# Nanobody substitutions against an acylphosphatase

The nanobody covers a patch of Methanomicrobiales acylphosphatase where a helix lies beside beta strands. The helix offers an exposed aspartate and a tyrosine among nonpolar side chains, while the strands offer backbone groups, charges and a nonpolar patch.

Target sequence: MKTVEIKITGRVQGIGMRNCIRHLAGKLNIRGEVMNLPDGAVRIVATLDPILLDKFISTIYGCPRALIKDIETAEIQTRSFREFSILKTDD

Starting nanobody: QVQLQESGGGLVQPGGSLRLSCAASGFTSNILEMRWYRQAPGEEREFVAFILSFTGFTNYADSVKGRFTISRDNGKNTLYLQMNSLKPEDTAVYFCVAKTYNFNTSWGQGTQVTVSS

In silico complex, binder last:
Amino acid sequence: MKTVEIKITGRVQGIGMRNCIRHLAGKLNIRGEVMNLPDGAVRIVATLDPILLDKFISTIYGCPRALIKDIETAEIQTRSFREFSILKTDD
Amino acid sequence: QVQLQESGGGLVQPGGSLRLSCAASGFTSNILEMRWYRQAPGEEREFVAFILSFTGFTNYADSVKGRFTISRDNGKNTLYLQMNSLKPEDTAVYFCVAKTYNFNTSWGQGTQVTVSS
Repeated sequence: MKTVEIKITGRVQGIGMRNCIRHLAGKLNIRGEVMNLPDGAVRIVATLDPILLDKFISTIYGCPRALIKDIETAEIQTRSFREFSILKTDD
Repeated sequence: QVQLQESGGGLVQPGGSLRLSCAASGFTSNILEMRWYRQAPGEEREFVAFILSFTGFTNYADSVKGRFTISRDNGKNTLYLQMNSLKPEDTAVYFCVAKTYNFNTSWGQGTQVTVSS
């Protein structure tokens, strides 16, 4: 298991993207979180077996109404999650 | 480790075609994705296209959609970029990039593509 940051750029906010990603993560039994960034991108932090990453990325491109320019990934420090959640800006 | 070697660059007239190749060697079975980037003089590197190793899913920058095709040779460790309907703005050094499932990234040396009359 590794923790991965996934940054999705393009026209990806305000279209139900975070709900689509949560649904796809649930189908793959992936734990983590997704949030909108101030620059218009969507950020995912997921703890997963890296073998699932190819499938996860490919299915994200299928999210309706999204115009994805690129999806970038990087390994980050390991974190544990109980579920896959949408993060809000109100704390 | 993955080592990458690009080839197929050159000088071509507008409207022409080129096919770039990228030969991968080393632990190539651990490759998650391969990409093409390009960089024109005085500009930042620009994403061109990628292909995922397992699903074969591809994606392209808007500026090249419909003109460029990324592909892989089955059973060989060679990435291709077929470039059709070339324009002067496609002039750049093109880089092959591989990222592994261990998140190691390897870059090729680059191959020059020049589109000019």

All structures and binding effects here are computed, reflecting a structure predictor's assessment of the interface rather than measurements. Numbering runs sequentially along each chain, without an antibody scheme. Target residues are marked as such; all others belong to the nanobody. Each candidate is built on and compared with the current lead, initially the starting nanobody.

## 1. Leu32 to Phe

Q: Leu32 in CDR1 rests against target Asp54. What does Phe do here?

A: Predicted affinity is essentially unchanged, and Leu stays. The ring also reaches target Leu53 and Ile57, but Leu52 and Thr55 lose touch with target Ser58, which may cancel the benefit.

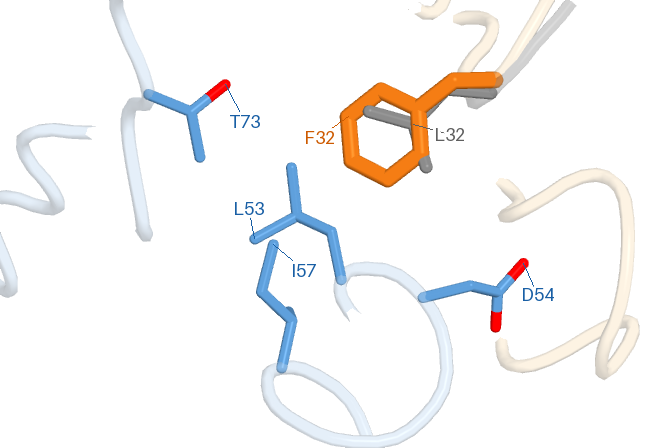
Leu32 to Phe near target Leu53, Asp54 and Ile57, with the old side chain gray, the new one orange and target residues blue. Only one of the repeated predictions is pictured each time, with dashes for its possible hydrogen bonds; the discussion ignores those that don't recur across predictions.

## 2. Phe54 to Asp

Q: Phe54 in CDR2 packs against target Asp54 and hydrogen-bonds to it through the backbone. How does Asp compare?

A: It is predicted to bind far worse, and no reliable pose emerges. Placing one carboxylate beside another probably causes repulsion.

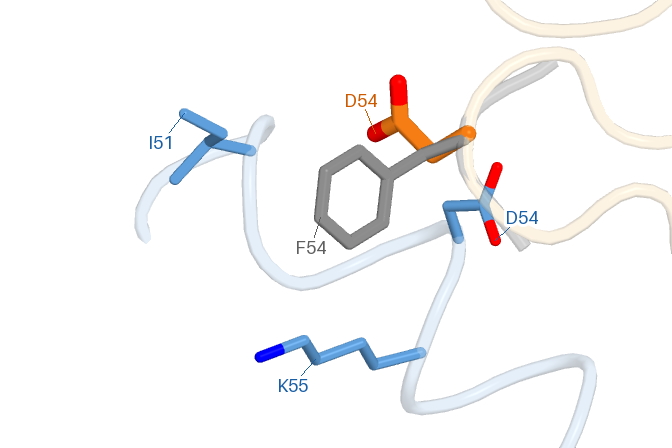
Phe54 to Asp, overlaid on the earlier pose, near target Ile51, Asp54 and Lys55.

## 3. Asn59 to Gly

Q: Asn59 in CDR2 lies against target Tyr61, hydrogen-bonding to it and to the target Lys69 backbone. What happens with Gly?

A: The modelled interaction gets much weaker, with no dependable placement. Gly has no side chain to bridge the target's helix and strand, and may also loosen the nanobody's backbone.

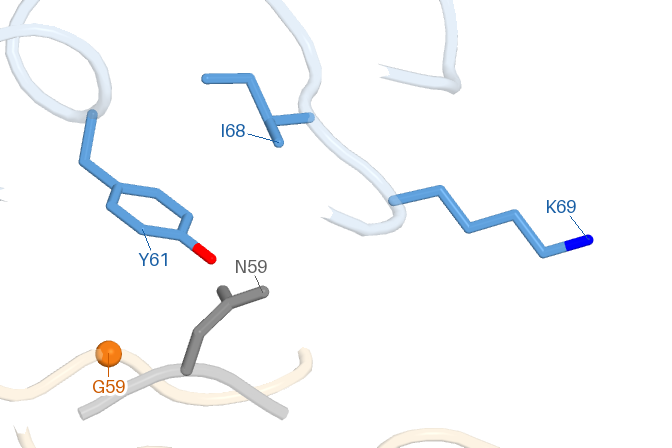
Asn59 to Gly near target Tyr61, Ile68 and Lys69.

## 4. Asn59 to Phe

Q: What if Phe replaces the same link to target Tyr61 and Lys69?

A: Predicted affinity is lower. Phe still meets target Tyr61 but forms neither hydrogen bond. Framework Phe47 also leaves target Asp70, and Thr55 leaves target Ser58. Packing alone apparently cannot replace the amide.

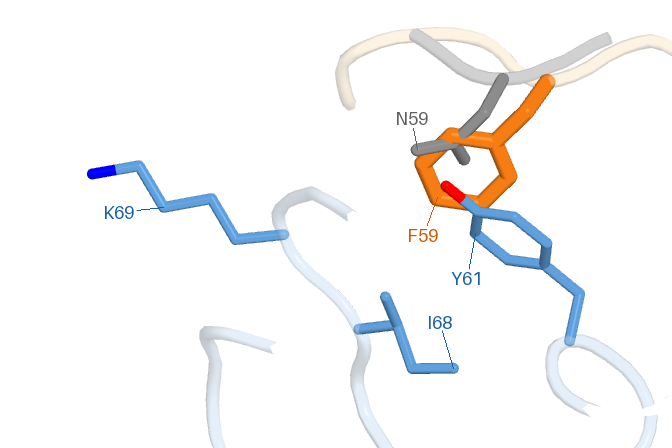
Asn59 to Phe near target Tyr61, Ile68 and Lys69.

## 5. Phe54 to Pro and Phe103 to Leu

Q: Phe54 contacts target Asp54, while Phe103 in CDR3 covers target Lys2, Val4, Leu53, Ala74 and Glu75. How do Pro and Leu, respectively, fare?

A: The result is a large predicted loss, with the binding mode unresolved. Pro lacks a backbone NH to donate, and Leu offers less surface than Phe. Either could be responsible.

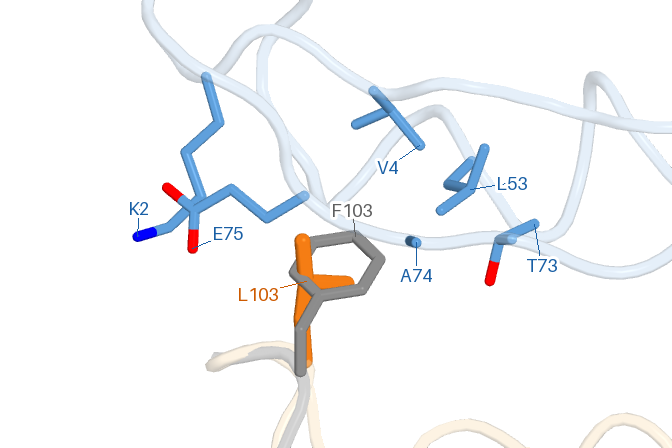
Phe103 to Leu, overlaid on the earlier pose, near target Lys2, Val4, Leu53 and Ala74.

## 6. Ser53 to Ala and Asn59 to Ile

Q: The backbone of Ser53 in CDR2 bonds to target Asp54, and Asn59 links target Tyr61 and Lys69. What follows from Ala53 with Ile59?

A: This candidate underperforms in silico. Ala53 only grazes target Asp54, and Ile59 lies along target Lys69, Asp70 and Ile71 without hydrogen bonds. Phe47, Phe50 and Phe103 each lose a contact. The missing amide is a plausible cause, though the substitutions are not separated.

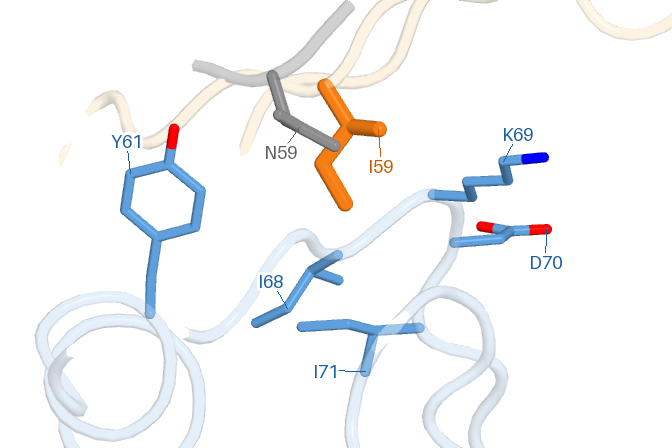
Asn59 to Ile near target Tyr61, Lys69, Asp70 and Ile71.

## 7. Leu52 to Gly

Q: Leu52 in CDR2 sits on target Asp54, Ile57 and Ser58. What is the effect of Gly?

A: Predicted affinity is much lower, and the complex has no trustworthy arrangement. Removing the side chain probably leaves a cavity against the helix.

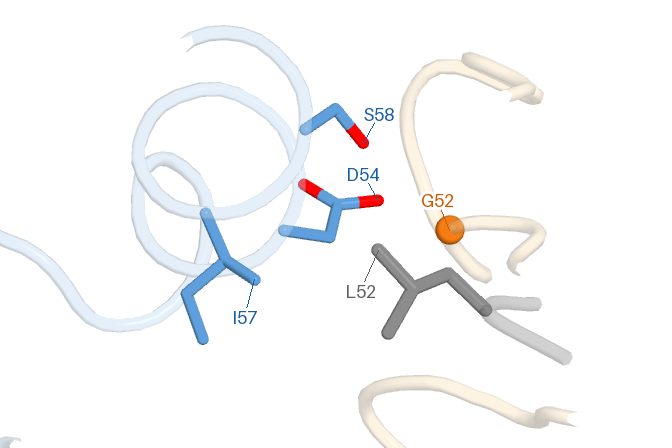
Leu52 to Gly near target Asp54, Ile57 and Ser58.

## 8. Phe50 to Tyr and Phe103 to Val

Q: Phe50 in CDR2 touches target Tyr61, and Phe103 covers the patch around target Val4. How does Tyr50 with Val103 perform?

A: The pair is predicted to bind much worse and yields no convincing pose. Val may underfill the patch, or the added hydroxyl may crowd position 50; their shares are unknown.

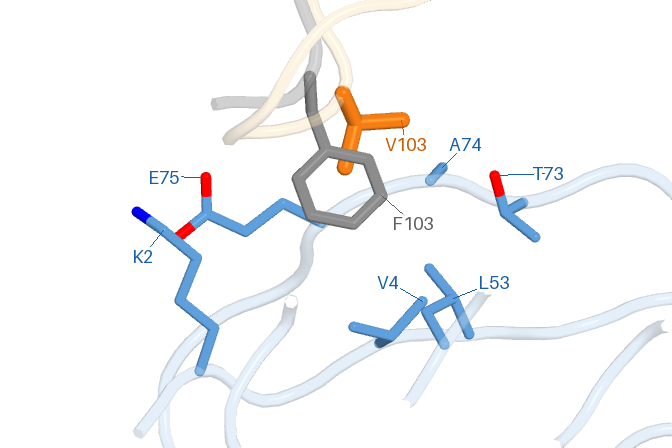
Phe103 to Val, overlaid on the earlier pose, near target Lys2, Val4, Leu53 and Ala74.

## 9. Phe54 to Arg and Lys99 to Arg

Q: Phe54 meets target Asp54, and Lys99 in CDR3 hydrogen-bonds to both backbone and side chain of target Thr73. What if both become Arg?

A: The modelled interaction gets weaker. Arg54 keeps the backbone bond and packs against target Ile51 and Asp54, without a salt bridge. Arg99 holds only the backbone of target Thr73. Asn59 loses its bond to target Lys69, and Phe47 and Phe103 each shed a contact, suggesting that the long side chains shift the fit.

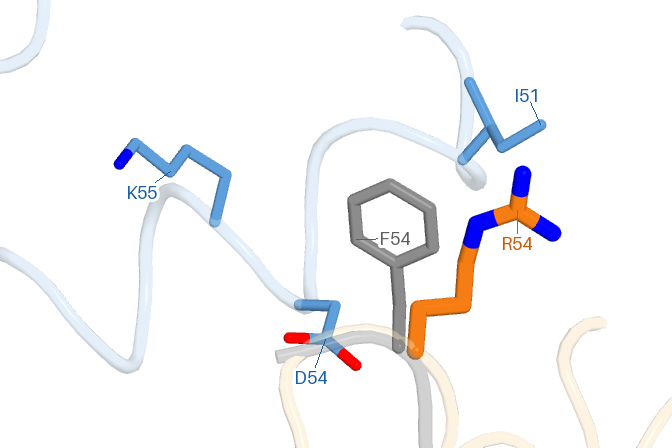
Phe54 to Arg near target Ile51, Asp54 and Lys55.

## 10. Thr55 to Ser

Q: Thr55 in CDR2 bonds to target Asp54 through backbone and hydroxyl, and packs against it and target Ser58. What does Ser change?

A: Predicted affinity is higher, and this becomes the current lead. Ser keeps both hydrogen bonds, although the packing disappears, as does the Ser53 backbone bond. Dropping the methyl may let the loop settle more comfortably around the carboxylate.

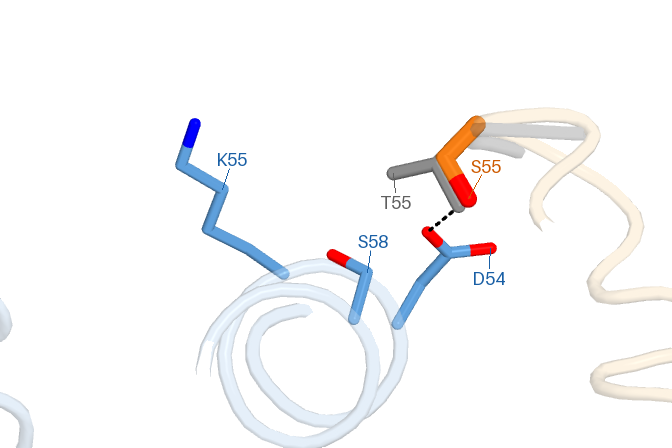
Thr55 to Ser near target Asp54, Lys55 and Ser58.

## 11. Leu52 to Phe

Q: Leu52 contacts target Asp54, Ile57 and Ser58. How does an aromatic ring do there?

A: It brings a large predicted loss. Phe touches the same residues, but Leu32 and Phe54 stop packing against target Asp54, and Asn59 loses its bond to target Tyr61. The ring seems to wedge its neighbours away. Taken with Gly, this suggests a site sized for Leu.

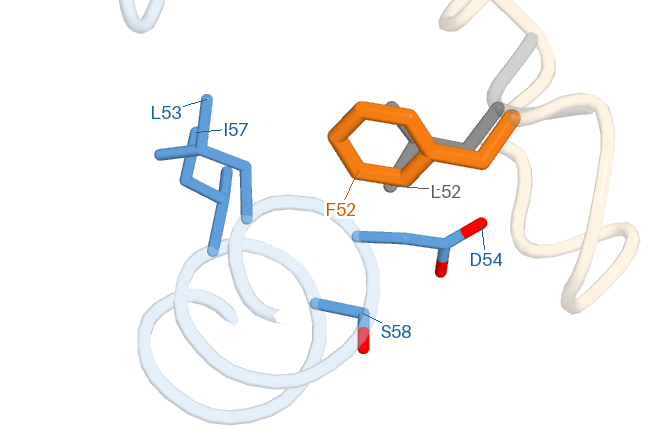
Leu52 to Phe near target Leu53, Asp54, Ile57 and Ser58.

## 12. Leu32 to Met and Ser55 to Asn

Q: In the current lead, Leu32 touches target Leu53 and Asp54, and Ser55 bonds to that aspartate. What comes of Met32 with Asn55?

A: The candidate underperforms badly in silico, leaving its docking uncertain. Asn may not reproduce the short hydroxyl's bonding geometry, but the flexible Met could also contribute.

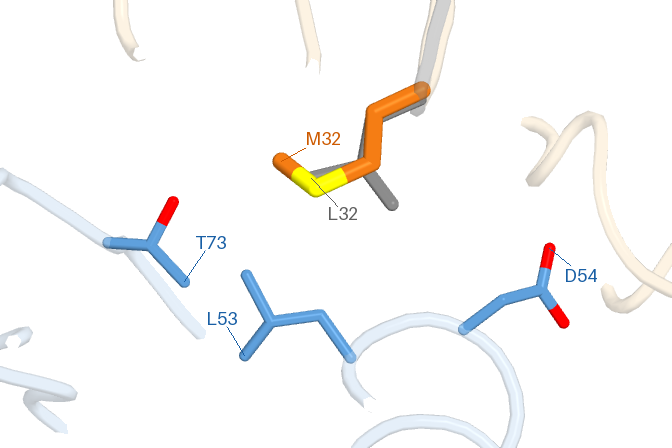
Leu32 to Met, overlaid on the earlier pose, near target Leu53, Asp54 and Thr73.

## 13. Ser53 to Leu and Phe54 to Leu

Q: Ser53 now only brushes target Asp54, while Phe54 packs against it and makes a backbone bond. What if both become Leu?

A: The modelled interaction gets stronger, and both substitutions enter the current lead. Leu53 remains peripheral, Leu54 keeps the contacts of Phe, and Asn59 loses its bond to target Tyr61. These contacts do not explain the gain, and neither substitution can be credited alone.

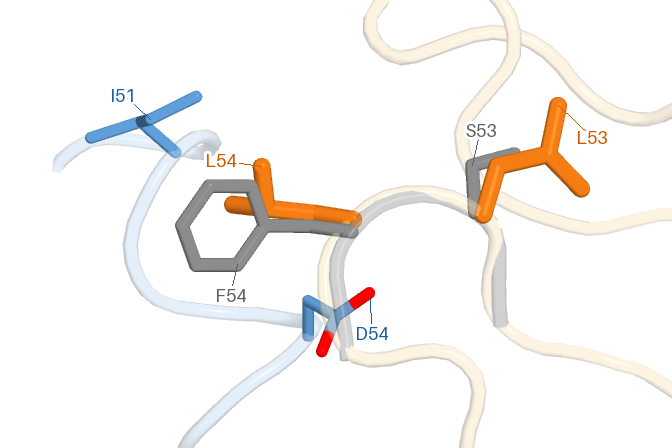
Phe54 to Leu and Ser53 to Leu near target Ile51 and Asp54.

## 14. Phe103 to Ser

Q: Phe103 spans target Lys2, Val4, Leu53, Ala74 and Glu75. How does a small polar residue compare?

A: Predicted affinity is far lower. Ser touches target Ala74 and bonds to the target Glu75 backbone, leaving the rest uncovered. Asn59 and Lys99 each lose a hydrogen bond, and Tyr101 leaves target Ile51. The ring probably anchors CDR3, consistent with the losses in the pairs containing Leu103 or Val103.

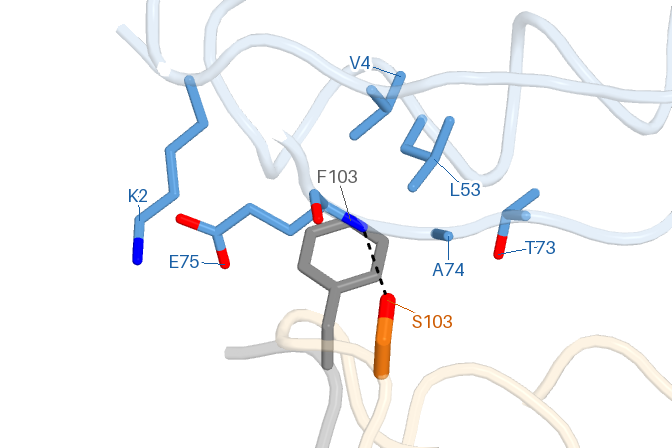
Phe103 to Ser near target Lys2, Val4, Leu53, Ala74 and Glu75.

## 15. Leu52 to Val and Leu53 to Gly

Q: Leu52 rests on target Asp54, Ile57 and Ser58, while Leu53 hardly reaches target Asp54. What do Val52 and Gly53 do together?

A: They are predicted to bind far worse, with no credible pose. Val may be too short for the site, while Gly may make the loop floppy; the pairing cannot distinguish these effects.

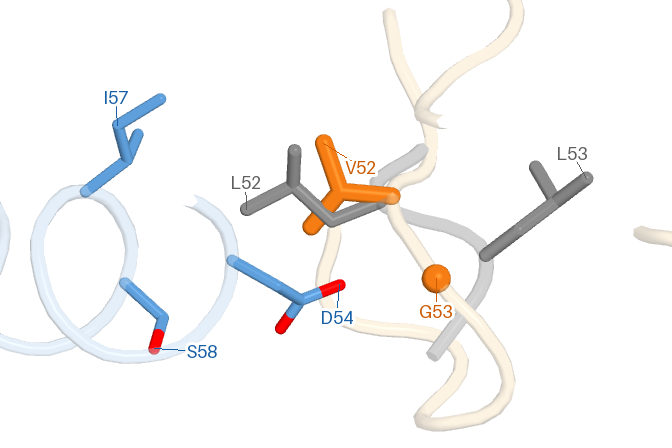
Leu52 to Val and Leu53 to Gly, overlaid on the earlier pose, near target Asp54, Ile57 and Ser58.

## 16. Phe50 to Val

Q: Phe50 leans on target Tyr61. What is the result of Val?

A: This candidate outperforms the current lead in silico and replaces it. Val makes only glancing contact with target Tyr61, so added packing is not the explanation. A smaller side chain may relieve crowding.

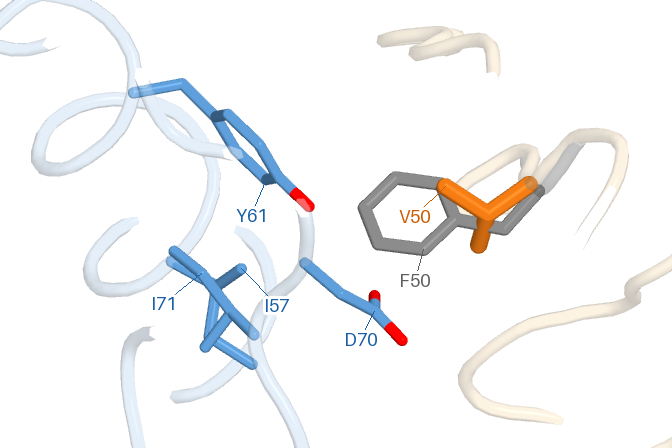
Phe50 to Val near target Ile57, Tyr61, Asp70 and Ile71.

## 17. Leu54 to Gly and Ser55 to Thr

Q: Leu54 and Ser55 both hydrogen-bond to target Asp54, and Leu54 also packs against it. How does Gly54 with Thr55 fare?

A: There is a predicted loss. The hydrogen bonds survive, and Thr55 packs against target Asp54 and Ser58, but positions 52 and 54 no longer pack against the aspartate. Thr was already less favored than Ser, and Gly may add to the cost.

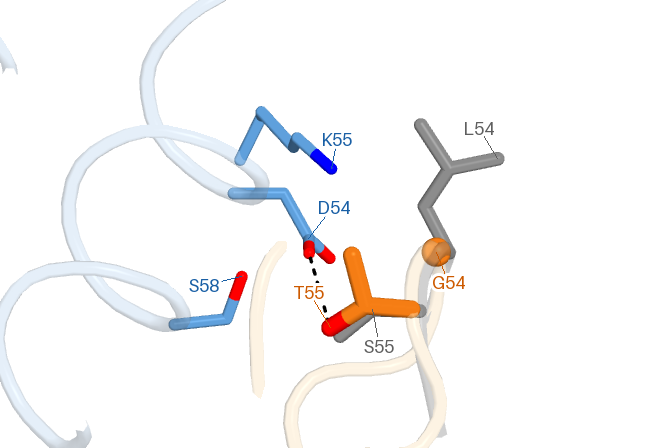
Ser55 to Thr and Leu54 to Gly near target Asp54, Lys55 and Ser58.

## 18. Tyr101 to Asp

Q: Tyr101 in CDR3 lies over target Pro50 and Ile51. What happens with Asp?

A: The modelled interaction gets much weaker. Asp makes a backbone hydrogen bond to target Lys2 but abandons the nonpolar start of the helix, and Leu32 loses target Leu53 and Asp54. A small charged group is probably a poor cover for this surface.

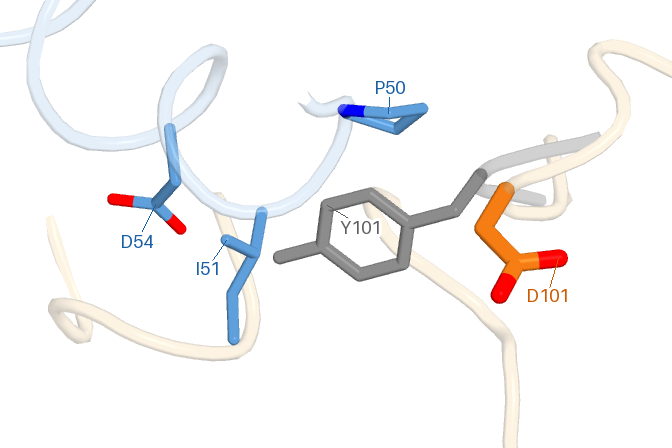
Tyr101 to Asp near target Pro50, Ile51 and Asp54.

## What the predictions favor

The best design is candidate 16, carrying Phe50 to Val, Ser53 to Leu, Phe54 to Leu and Thr55 to Ser. It has a confidently modelled interface and is predicted to bind far better than the starting nanobody.

Final nanobody: QVQLQESGGGLVQPGGSLRLSCAASGFTSNILEMRWYRQAPGEEREFVAVILLLSGFTNYADSVKGRFTISRDNGKNTLYLQMNSLKPEDTAVYFCVAKTYNFNTSWGQGTQVTVSS

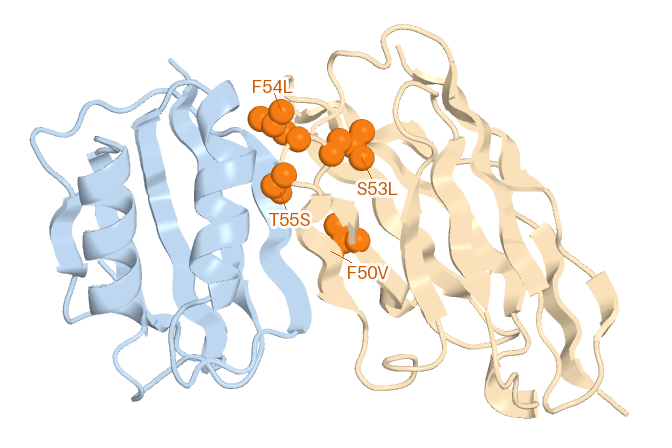
The final complex, with the target pale blue, the nanobody pale orange and side chains that differ from the start as orange spheres.

Along the helix, the predictions favor surrounding target Asp54 with backbone bonds from positions 54 and 55, a small hydroxyl at 55 and nonpolar packing from Leu32, Leu52 and Leu54. Leu53 is favored together with Leu54. Near target Tyr61, Phe57 supplies packing, Val is preferred to Phe at 50, and Asn59 reaches across to the target Lys69 backbone.

In CDR3, they favor aromatic cover: Tyr101 over target Pro50 and Ile51, and Phe103 over the patch around target Val4, Leu53 and Ala74. Lys99 bonds to target Thr73, while Arg35, never varied, pairs with target Asp70 and bonds to the target Ile71 backbone.

The predictions argue against Asp at 54 or 101, shrinking or enlarging Leu52, removing the amide at 59, and giving up the ring at 103.